# Nanobody design on a helical face of a small cytoplasmic protein

The target is a 73-residue cytoplasmic protein, possibly one domain of something larger. The site poses a mixed problem. Its helices show aromatic rings beside small alanines, which reward close, greasy packing, but arginine, asparagine and aspartate sit among them and penalise a purely greasy surface. Next to the helices lies a loop with exposed backbone. A binder has to fill the gaps and still satisfy the polar groups. Every structure and every outcome here is computed, not measured, so real binding may turn out differently.

Target sequence: MNYQGNEKMRDDVAEIANELYELWQKVERFEKEYGFNSTNLADRLAGRLVGTMGPKLAELNRFMADVDFQFQD

Starting nanobody: QVQLAESGGGLVQAGGSLRLSCAASGRGVEIKIMGWFRQAPGKERDFVAGIIWESGSTYYADSVKGRFTITRDNYKNTLYLQMDSLKPEDTAVYYCKGTFLPIRAGMYIYVWGQGTLVTVSS

The two are predicted to dock like this:
Amino acid sequence: MNYQGNEKMRDDVAEIANELYELWQKVERFEKEYGFNSTNLADRLAGRLVGTMGPKLAELNRFMADVDFQFQD
Amino acid sequence: QVQLAESGGGLVQAGGSLRLSCAASGRGVEIKIMGWFRQAPGKERDFVAGIIWESGSTYYADSVKGRFTITRDNYKNTLYLQMDSLKPEDTAVYYCKGTFLPIRAGMYIYVWGQGTLVTVSS
């Protein structure tokens, strides 16, 4: 049984994955506020550029989840 | 957001039975894996049982095999733990844990429930 004996390590992996999701939410809010809701051109550029972090954070989150999935069998 | 709510804990005599429930709530999320963990006073949280939601494949800690049964209800998004032949050593706070996929984010999150106390008296 893969979960038994690895609980602490898998909890630490899960924490990292959740923190990446929380950061993704901050980036999403930044992009919405500045990249789409502002009329200031500098804000819109910055918001859209920061928004490109979103897919990268999702990729890192999925990498962490894949590590966790390696221990299920 | 996703929330997990456990219920069904209580006081039971050794040899008795209890059924725990864990209701998952949250829109726009896919359930991937759910499981039960327990924590006795002064100890770390230990794995009890898990289920892969789509396939229904189940996993058990050695200490509960043959006594506990994990099941799920896809319509209610609810996880169950049937606990039979209970022993005083099963006394703990039982936690539900889930791995979810928020569809719009394409990311995985891990959520814990609040816990439900199970006390097994001799």

In the starting model, CDR3 does most of the work. The binder's Met107 packs among the target's Tyr21, Trp24, Ala58 and Asn61, while binder Tyr108 and Tyr110 cover the neighbouring helical surface. Binder Arg104 forms a salt bridge with target Glu28. This design is the first current lead, and each round changes the lead of that moment.

Round 1. Substitution set Thr99→Ala/Met107→Phe, both in CDR3; standing against the current lead: predicted to underperform it by a wide margin. The lead stays. Thr99 has no lasting contact with the target, whereas Met107 packs on target Tyr21, Trp24, Ala58 and Asn61. The model finds no dependable placement for the variant, so its contacts cannot be compared. Both Met and Phe are greasy, and polarity alone does not explain so large a drop.

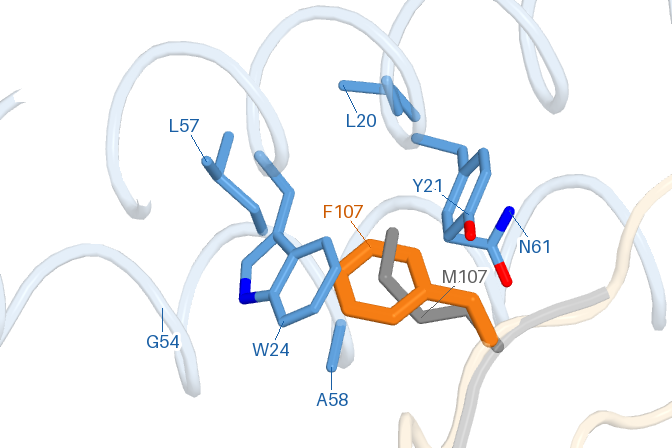
Met107→Phe, with the old side chain in gray, the new one in orange and target residues including Tyr21, Trp24, Ala58 and Asn61 in blue. Throughout, dashed lines are the polar contacts of just the one model drawn; the text follows the consensus of the predictions, so the two can differ.

Round 2. What Ala105→Arg/Gly106→Ala in CDR3 does to binding, relative to the current lead, is reduce it sharply, according to the model. The lead is unchanged. Ala105 packs on target Tyr21 and Trp24, and the backbone of Gly106 hydrogen-bonds to target Arg62. The variant has no trustworthy pose. One likely factor is that Arg brings bulk and charge to a spot where a small, greasy side chain meets two aromatic rings.

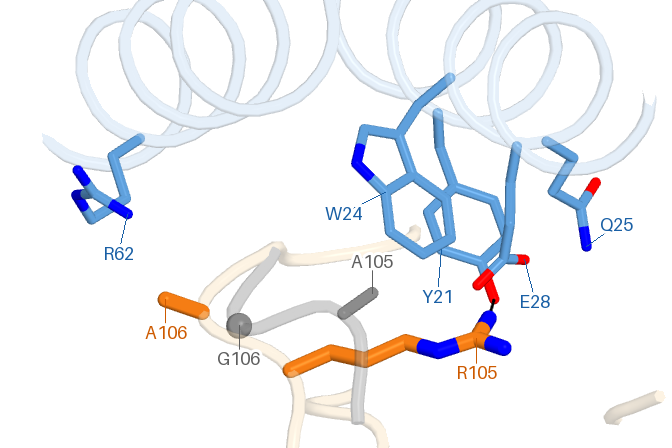
Ala105→Arg and Gly106→Ala, drawn with target Tyr21, Trp24, Glu28 and Arg62.

Round 3. Tyr59→Val in CDR2 with Tyr110→Pro in CDR3, versus the current lead: the variant is predicted to bind much more weakly. It is not carried forward. Tyr59 packs on target Met1. Tyr110 does more, packing on target Ala14, Ala17 and Asp68, hydrogen-bonding to Asp68, and bonding through its backbone to Asn18. No reliable pose emerges for the variant. Pro has no large aromatic ring to cover that surface, which may contribute.

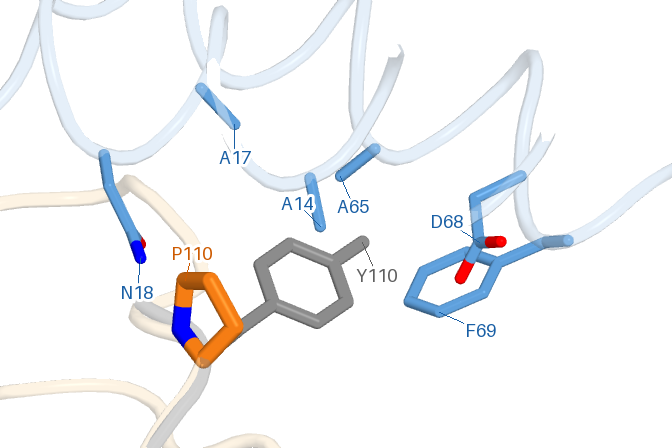
Tyr110→Pro, laid onto the earlier design's pose, near target Ala14, Ala17, Asn18 and Asp68.

Round 4. Substitution set Arg104→Asn/Ile109→Trp, both in CDR3; standing against the current lead: expected to underperform it. The lead stays. Asn104 makes no lasting contact, so the salt bridge to target Glu28 is gone. Trp109 keeps Ile109's packing on target Tyr21 and adds Asn18 and Glu22, and binder Ile33 now packs on target Gln72. With one contact lost and several gained, the contacts do not clearly explain the decline.

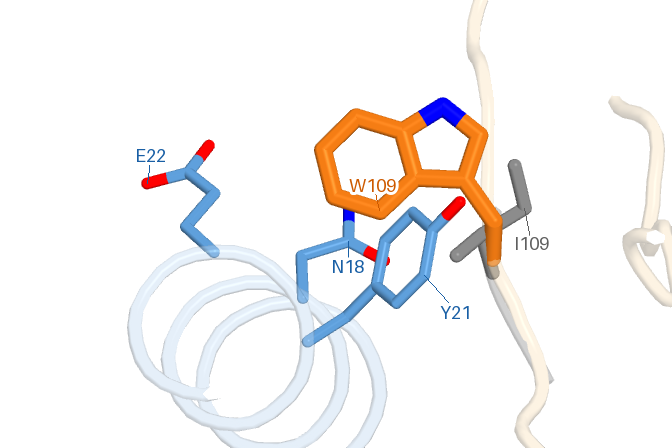
Ile109→Trp, drawn with target Asn18, Tyr21 and Glu22.

Round 5. What Tyr108→Arg/Tyr110→Leu in CDR3 does to binding, relative to the current lead, is reduce it greatly, by prediction. The lead is unchanged. Tyr108 packs on target Arg62, Ala65 and Phe69, with a backbone hydrogen bond to Asn61; Tyr110 covers Ala14, Ala17 and Asp68 and bonds to Asn18 and Asp68. The variant's pose is too uncertain to read. Placing Arg108 near target Arg62 puts like charges together, a plausible part of the problem.

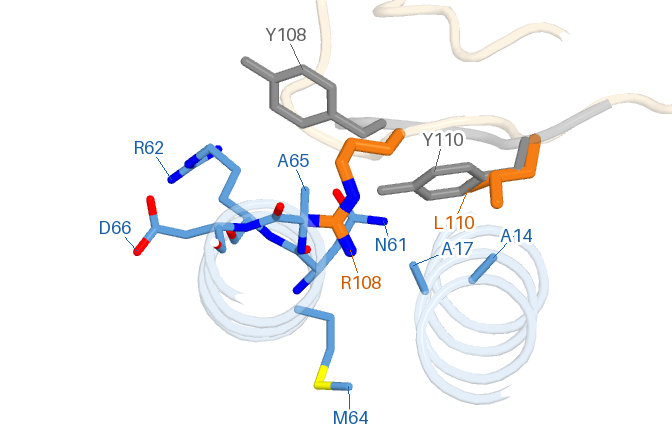
Tyr108→Arg and Tyr110→Leu, laid onto the earlier design's pose, near target Ala14, Ala17, Asn61 and Arg62.

Round 6. Arg104→Pro/Ala105→Pro in CDR3, versus the current lead: the variant is predicted to bind tighter. It becomes the current lead. Pro104 touches nothing steadily, so the salt bridge to target Glu28 disappears, while Pro105 keeps Ala105's packing on target Tyr21 and Trp24. Elsewhere, binder Ile33 gains packing on target Gln72. The salt bridge looks dispensable in this setting, but the contacts do not show where the gain comes from.

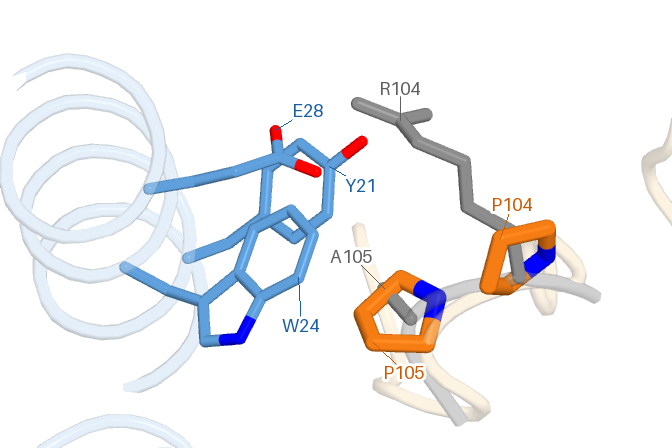
Arg104→Pro and Ala105→Pro, drawn with target Tyr21, Trp24 and Glu28.

Round 7. Substitution set Lys32→Arg in CDR1 with Thr99→Ile/Pro102→Ile in CDR3; standing against the current lead: predicted to outperform it. The variant is the new lead. Position 32 has no lasting contact before or after. Ile99 packs on target Phe69, which Thr99 did not, and Ile102 retains Pro102's packing on target Tyr21. Binder Pro105 loses Tyr21 but holds Trp24. Ile is greasier than Thr, which suits an aromatic neighbour and may help, though the three changes are not separated.

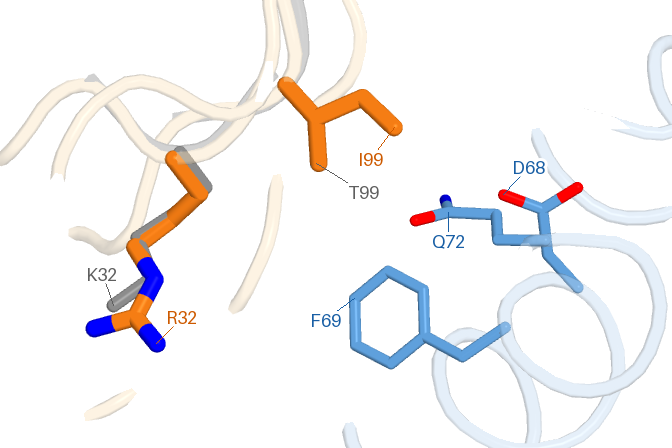
Lys32→Arg and Thr99→Ile, drawn with target Asp68, Phe69 and Gln72.

Round 8. What Ile33→Thr in CDR1 with Ile52→Arg in CDR2 does to binding, relative to the current lead, is improve it, in the model's estimate. This variant is carried forward. Thr33 gives up Ile33's packing on target Met1 and Gln72 and only grazes Asp73. The side chain of Arg52, where Ile52 had no steady contact, hydrogen-bonds to the backbone of target Phe71 and Gln72. Binder Arg32 also gains packing on Phe69, and Tyr59 on Gln72. A long, polar side chain at 52 probably suits the exposed loop backbone.

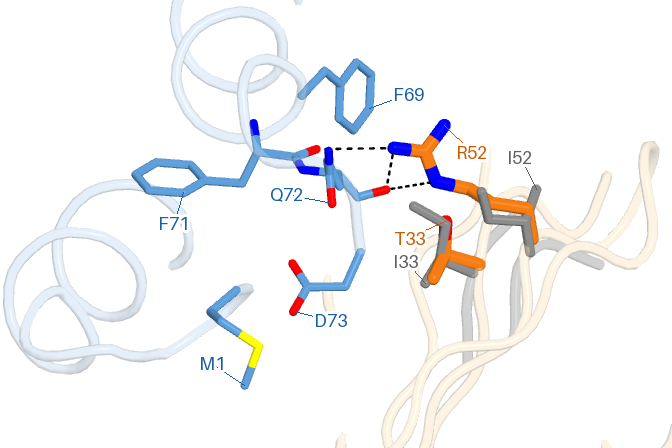
Ile33→Thr and Ile52→Arg, drawn with target Met1, Phe71, Gln72 and Asp73.

Round 9. Arg32→Pro in CDR1, Tyr59→Lys in CDR2 and Tyr108→Leu in CDR3, versus the current lead: the variant is predicted to bind far more weakly. The lead stays. Pro32 loses Arg32's packing on target Phe69. Lys59 trades Tyr59's packing on Gln72 and Asp73 for a side-chain hydrogen bond to the backbone of Asp73. Leu108 keeps the backbone bond to Asn61 and packing on Ala65 and Phe69, but loses Arg62. Framework Phe37 and Phe47 both lose target Tyr3, and Arg52 loses its bond to Gln72. Losses this widespread fit the large drop, without singling out one change.

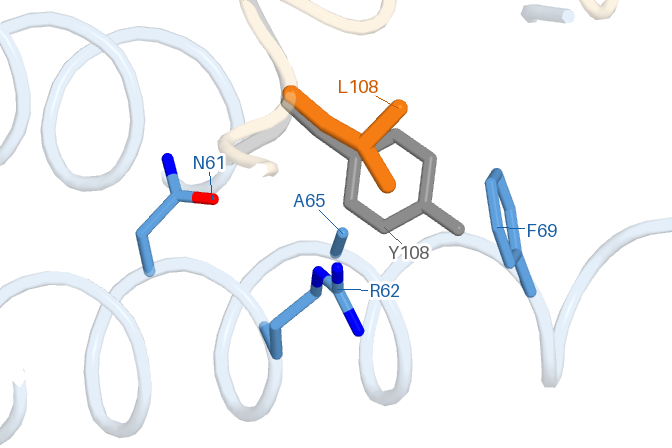
Tyr108→Leu, drawn with target Asn61, Arg62, Ala65 and Phe69.

Round 10. Substitution set Tyr108→Trp/Ile109→Leu, both in CDR3; standing against the current lead: predicted to match it. The lead is kept. Trp108 reproduces all of Tyr108's contacts: the backbone bond to target Asn61 and packing on Arg62, Ala65 and Phe69. Leu109 holds Tyr21 and adds Asn18. Binder Arg52 and Tyr59 each lose a contact with Gln72. Exchanging like for like, aromatic at 108 and greasy at 109, may be why little changes overall.

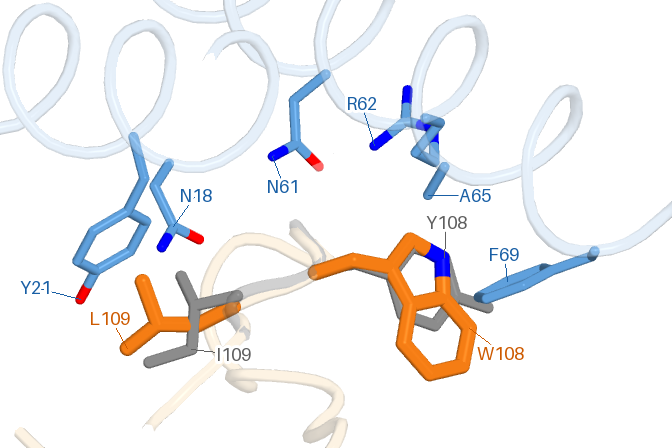
Tyr108→Trp and Ile109→Leu, drawn with target Asn18, Tyr21, Arg62 and Phe69.

Round 11. What Pro105→Val/Tyr110→His in CDR3 does to binding, relative to the current lead, is reduce it, by prediction. The lead is unchanged. Val105 still packs on target Trp24 and gains a backbone hydrogen bond to Arg62. His110 keeps Ala14 and the backbone bond to Asn18, but loses Ala17 and both contacts with Asp68. Binder Arg32 also loses Phe69, and there are smaller shifts around the target's ends. His is smaller than Tyr and may cover this surface less well.

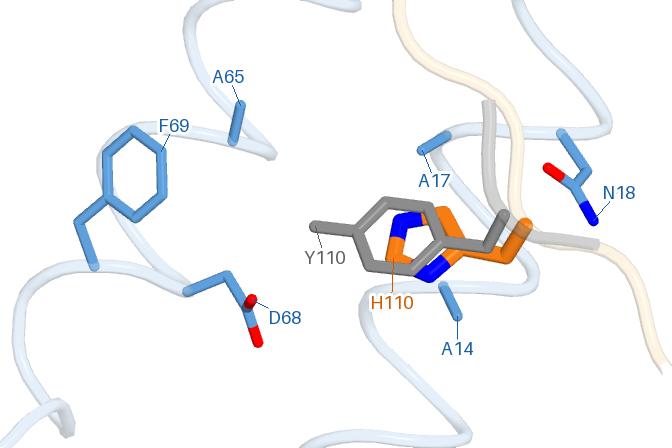
Tyr110→His, drawn with target Ala14, Ala17, Asn18 and Asp68.

Round 12. Tyr108→Trp/Tyr110→Trp in CDR3, versus the current lead: the two are predicted to bind about the same. The lead remains. Trp108 again keeps every contact of Tyr108. Trp110 loses the hydrogen bond to target Asp68 but still packs there and on Ala14 and Ala17, adds Ala65 and Phe69, and keeps the backbone bond to Asn18. Binder Arg52 and Tyr59 lose contacts with Gln72, and Lys97 loses its bond to Tyr3. The larger aromatic surface may offset what is lost.

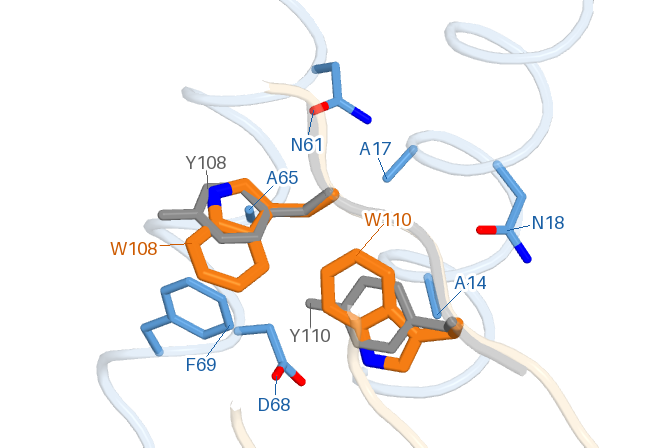
Tyr108→Trp and Tyr110→Trp, drawn with target Ala14, Ala17, Asp68 and Phe69.

Round 13. Substitution set Tyr59→Phe in CDR2 with Ile99→Ser/Met107→Arg in CDR3; standing against the current lead: expected to underperform it heavily. The lead stays. Before the changes, Tyr59 packs on target Gln72 and Asp73, Ile99 on Phe69, and Met107 on Tyr21, Trp24, Ala58 and Asn61. The variant gives no pose worth interpreting. Arg107 would put a charge where a greasy side chain packs against aromatic rings, a probable contributor.

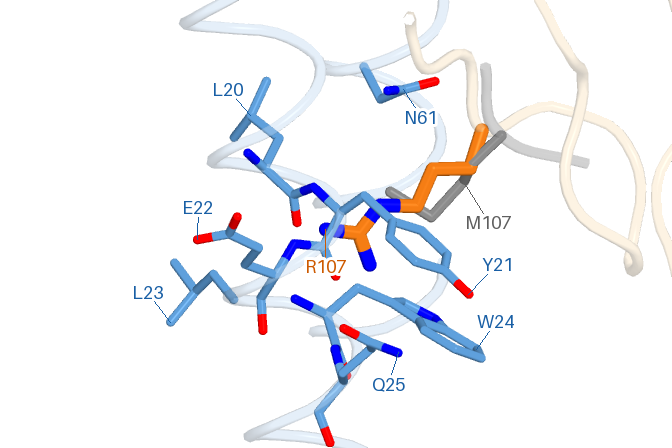
Met107→Arg, laid onto the earlier design's pose, near target Tyr21, Trp24 and Asn61.

Round 14. What Pro105→Leu/Tyr108→Met in CDR3 does to binding, relative to the current lead, is reduce it, the model suggests. The lead is unchanged. Leu105 holds target Trp24 and adds Tyr21. Met108 keeps the backbone bond to Asn61 and packing on Ala65, but loses Arg62 and Phe69; binder Arg32 loses Phe69 too. Met lacks the aromatic ring of Tyr, which may leave this patch less well covered.

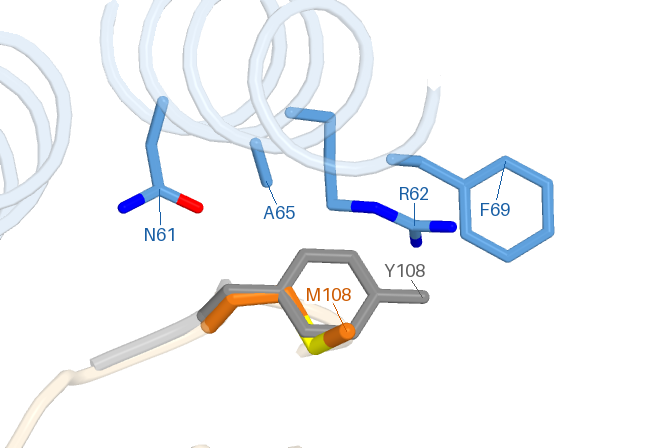
Tyr108→Met, drawn with target Asn61, Arg62, Ala65 and Phe69.

Round 15. Arg32→Tyr in CDR1 with Pro105→Gly/Tyr110→Ala in CDR3, versus the current lead: the variant is predicted to bind much more weakly. It is dropped. Tyr32 keeps the packing on target Phe69. Gly105 loses Trp24 but gains a backbone bond to Arg62. Ala110 retains only the backbone bond to Asn18. New contacts from binder Phe47 to Glu7 and Lys97 to Asp11 do not rescue the variant, and Arg52 and Tyr59 lose Gln72. Ala is probably too small to fill the space Tyr110 occupied.

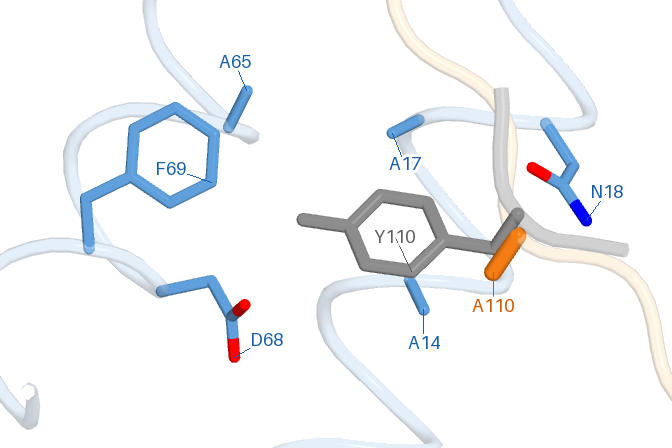
Tyr110→Ala, drawn with target Ala14, Ala17, Asn18 and Asp68.

Round 16. Substitution set Arg52→Asn in CDR2 with Tyr108→Met in CDR3; standing against the current lead: predicted to underperform it by a large margin. The lead stays. Asn52 makes no steady contact, so the bonds to the backbone of target Phe71 and Gln72 vanish. Met108 loses Arg62 but keeps Asn61, Ala65 and Phe69. Binder Arg32 loses Phe69, Lys97 loses Tyr3, and Tyr59 exchanges Gln72 for Met1. Asn is shorter than Arg and may not reach the loop.

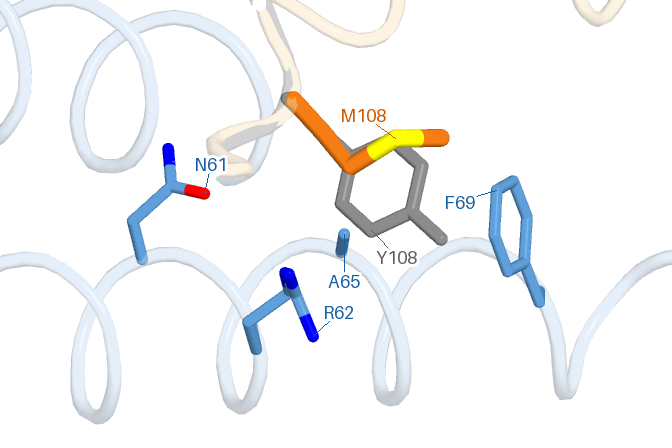
Tyr108→Met, here alongside Arg52→Asn, drawn with target Asn61, Arg62, Ala65 and Phe69.

The best design overall is the lead set in round 8. It carries Lys32→Arg, Ile33→Thr, Ile52→Arg, Thr99→Ile, Pro102→Ile, Arg104→Pro and Ala105→Pro, and is predicted to bind far better than the starting design.

Final design: QVQLAESGGGLVQAGGSLRLSCAASGRGVEIRTMGWFRQAPGKERDFVAGIRWESGSTYYADSVKGRFTITRDNYKNTLYLQMDSLKPEDTAVYYCKGIFLIIPPGMYIYVWGQGTLVTVSS

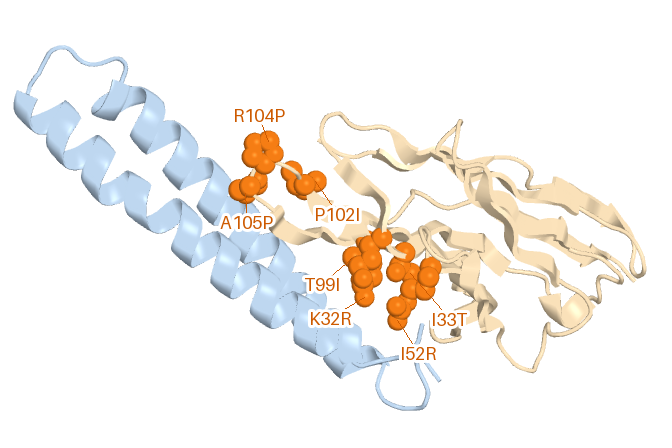
The whole final complex, with the target in pale blue, the binder in pale orange and the side chains that differ from the start as orange spheres.

What this target wants from a binder

The predictions favor a CDR3 that presents greasy and aromatic side chains to the helices. At 108 and 110 they favor a large aromatic: Trp is tolerated at both, while every set with a smaller side chain at either position, or Arg at 108, scores as weaker. Met is the safest choice at 107, since the sets with Phe or Arg there fall sharply. Ile or Leu serves at 109. Pro is favored at 105 over Arg, Val, Leu or Gly, although the contacts do not say why, and the salt bridge from 104 appears unnecessary.

Around that core, Ile at 99 suits target Phe69, and Arg at 52 suits the backbone of the Phe71–Gln72 loop. Tyr59 is best left alone, as all three sets that replace it do much worse. The main things to avoid are charge at 105, 107 or 108 and small side chains at 110. Because every round changes at least two positions, these are leanings for each site, not isolated effects.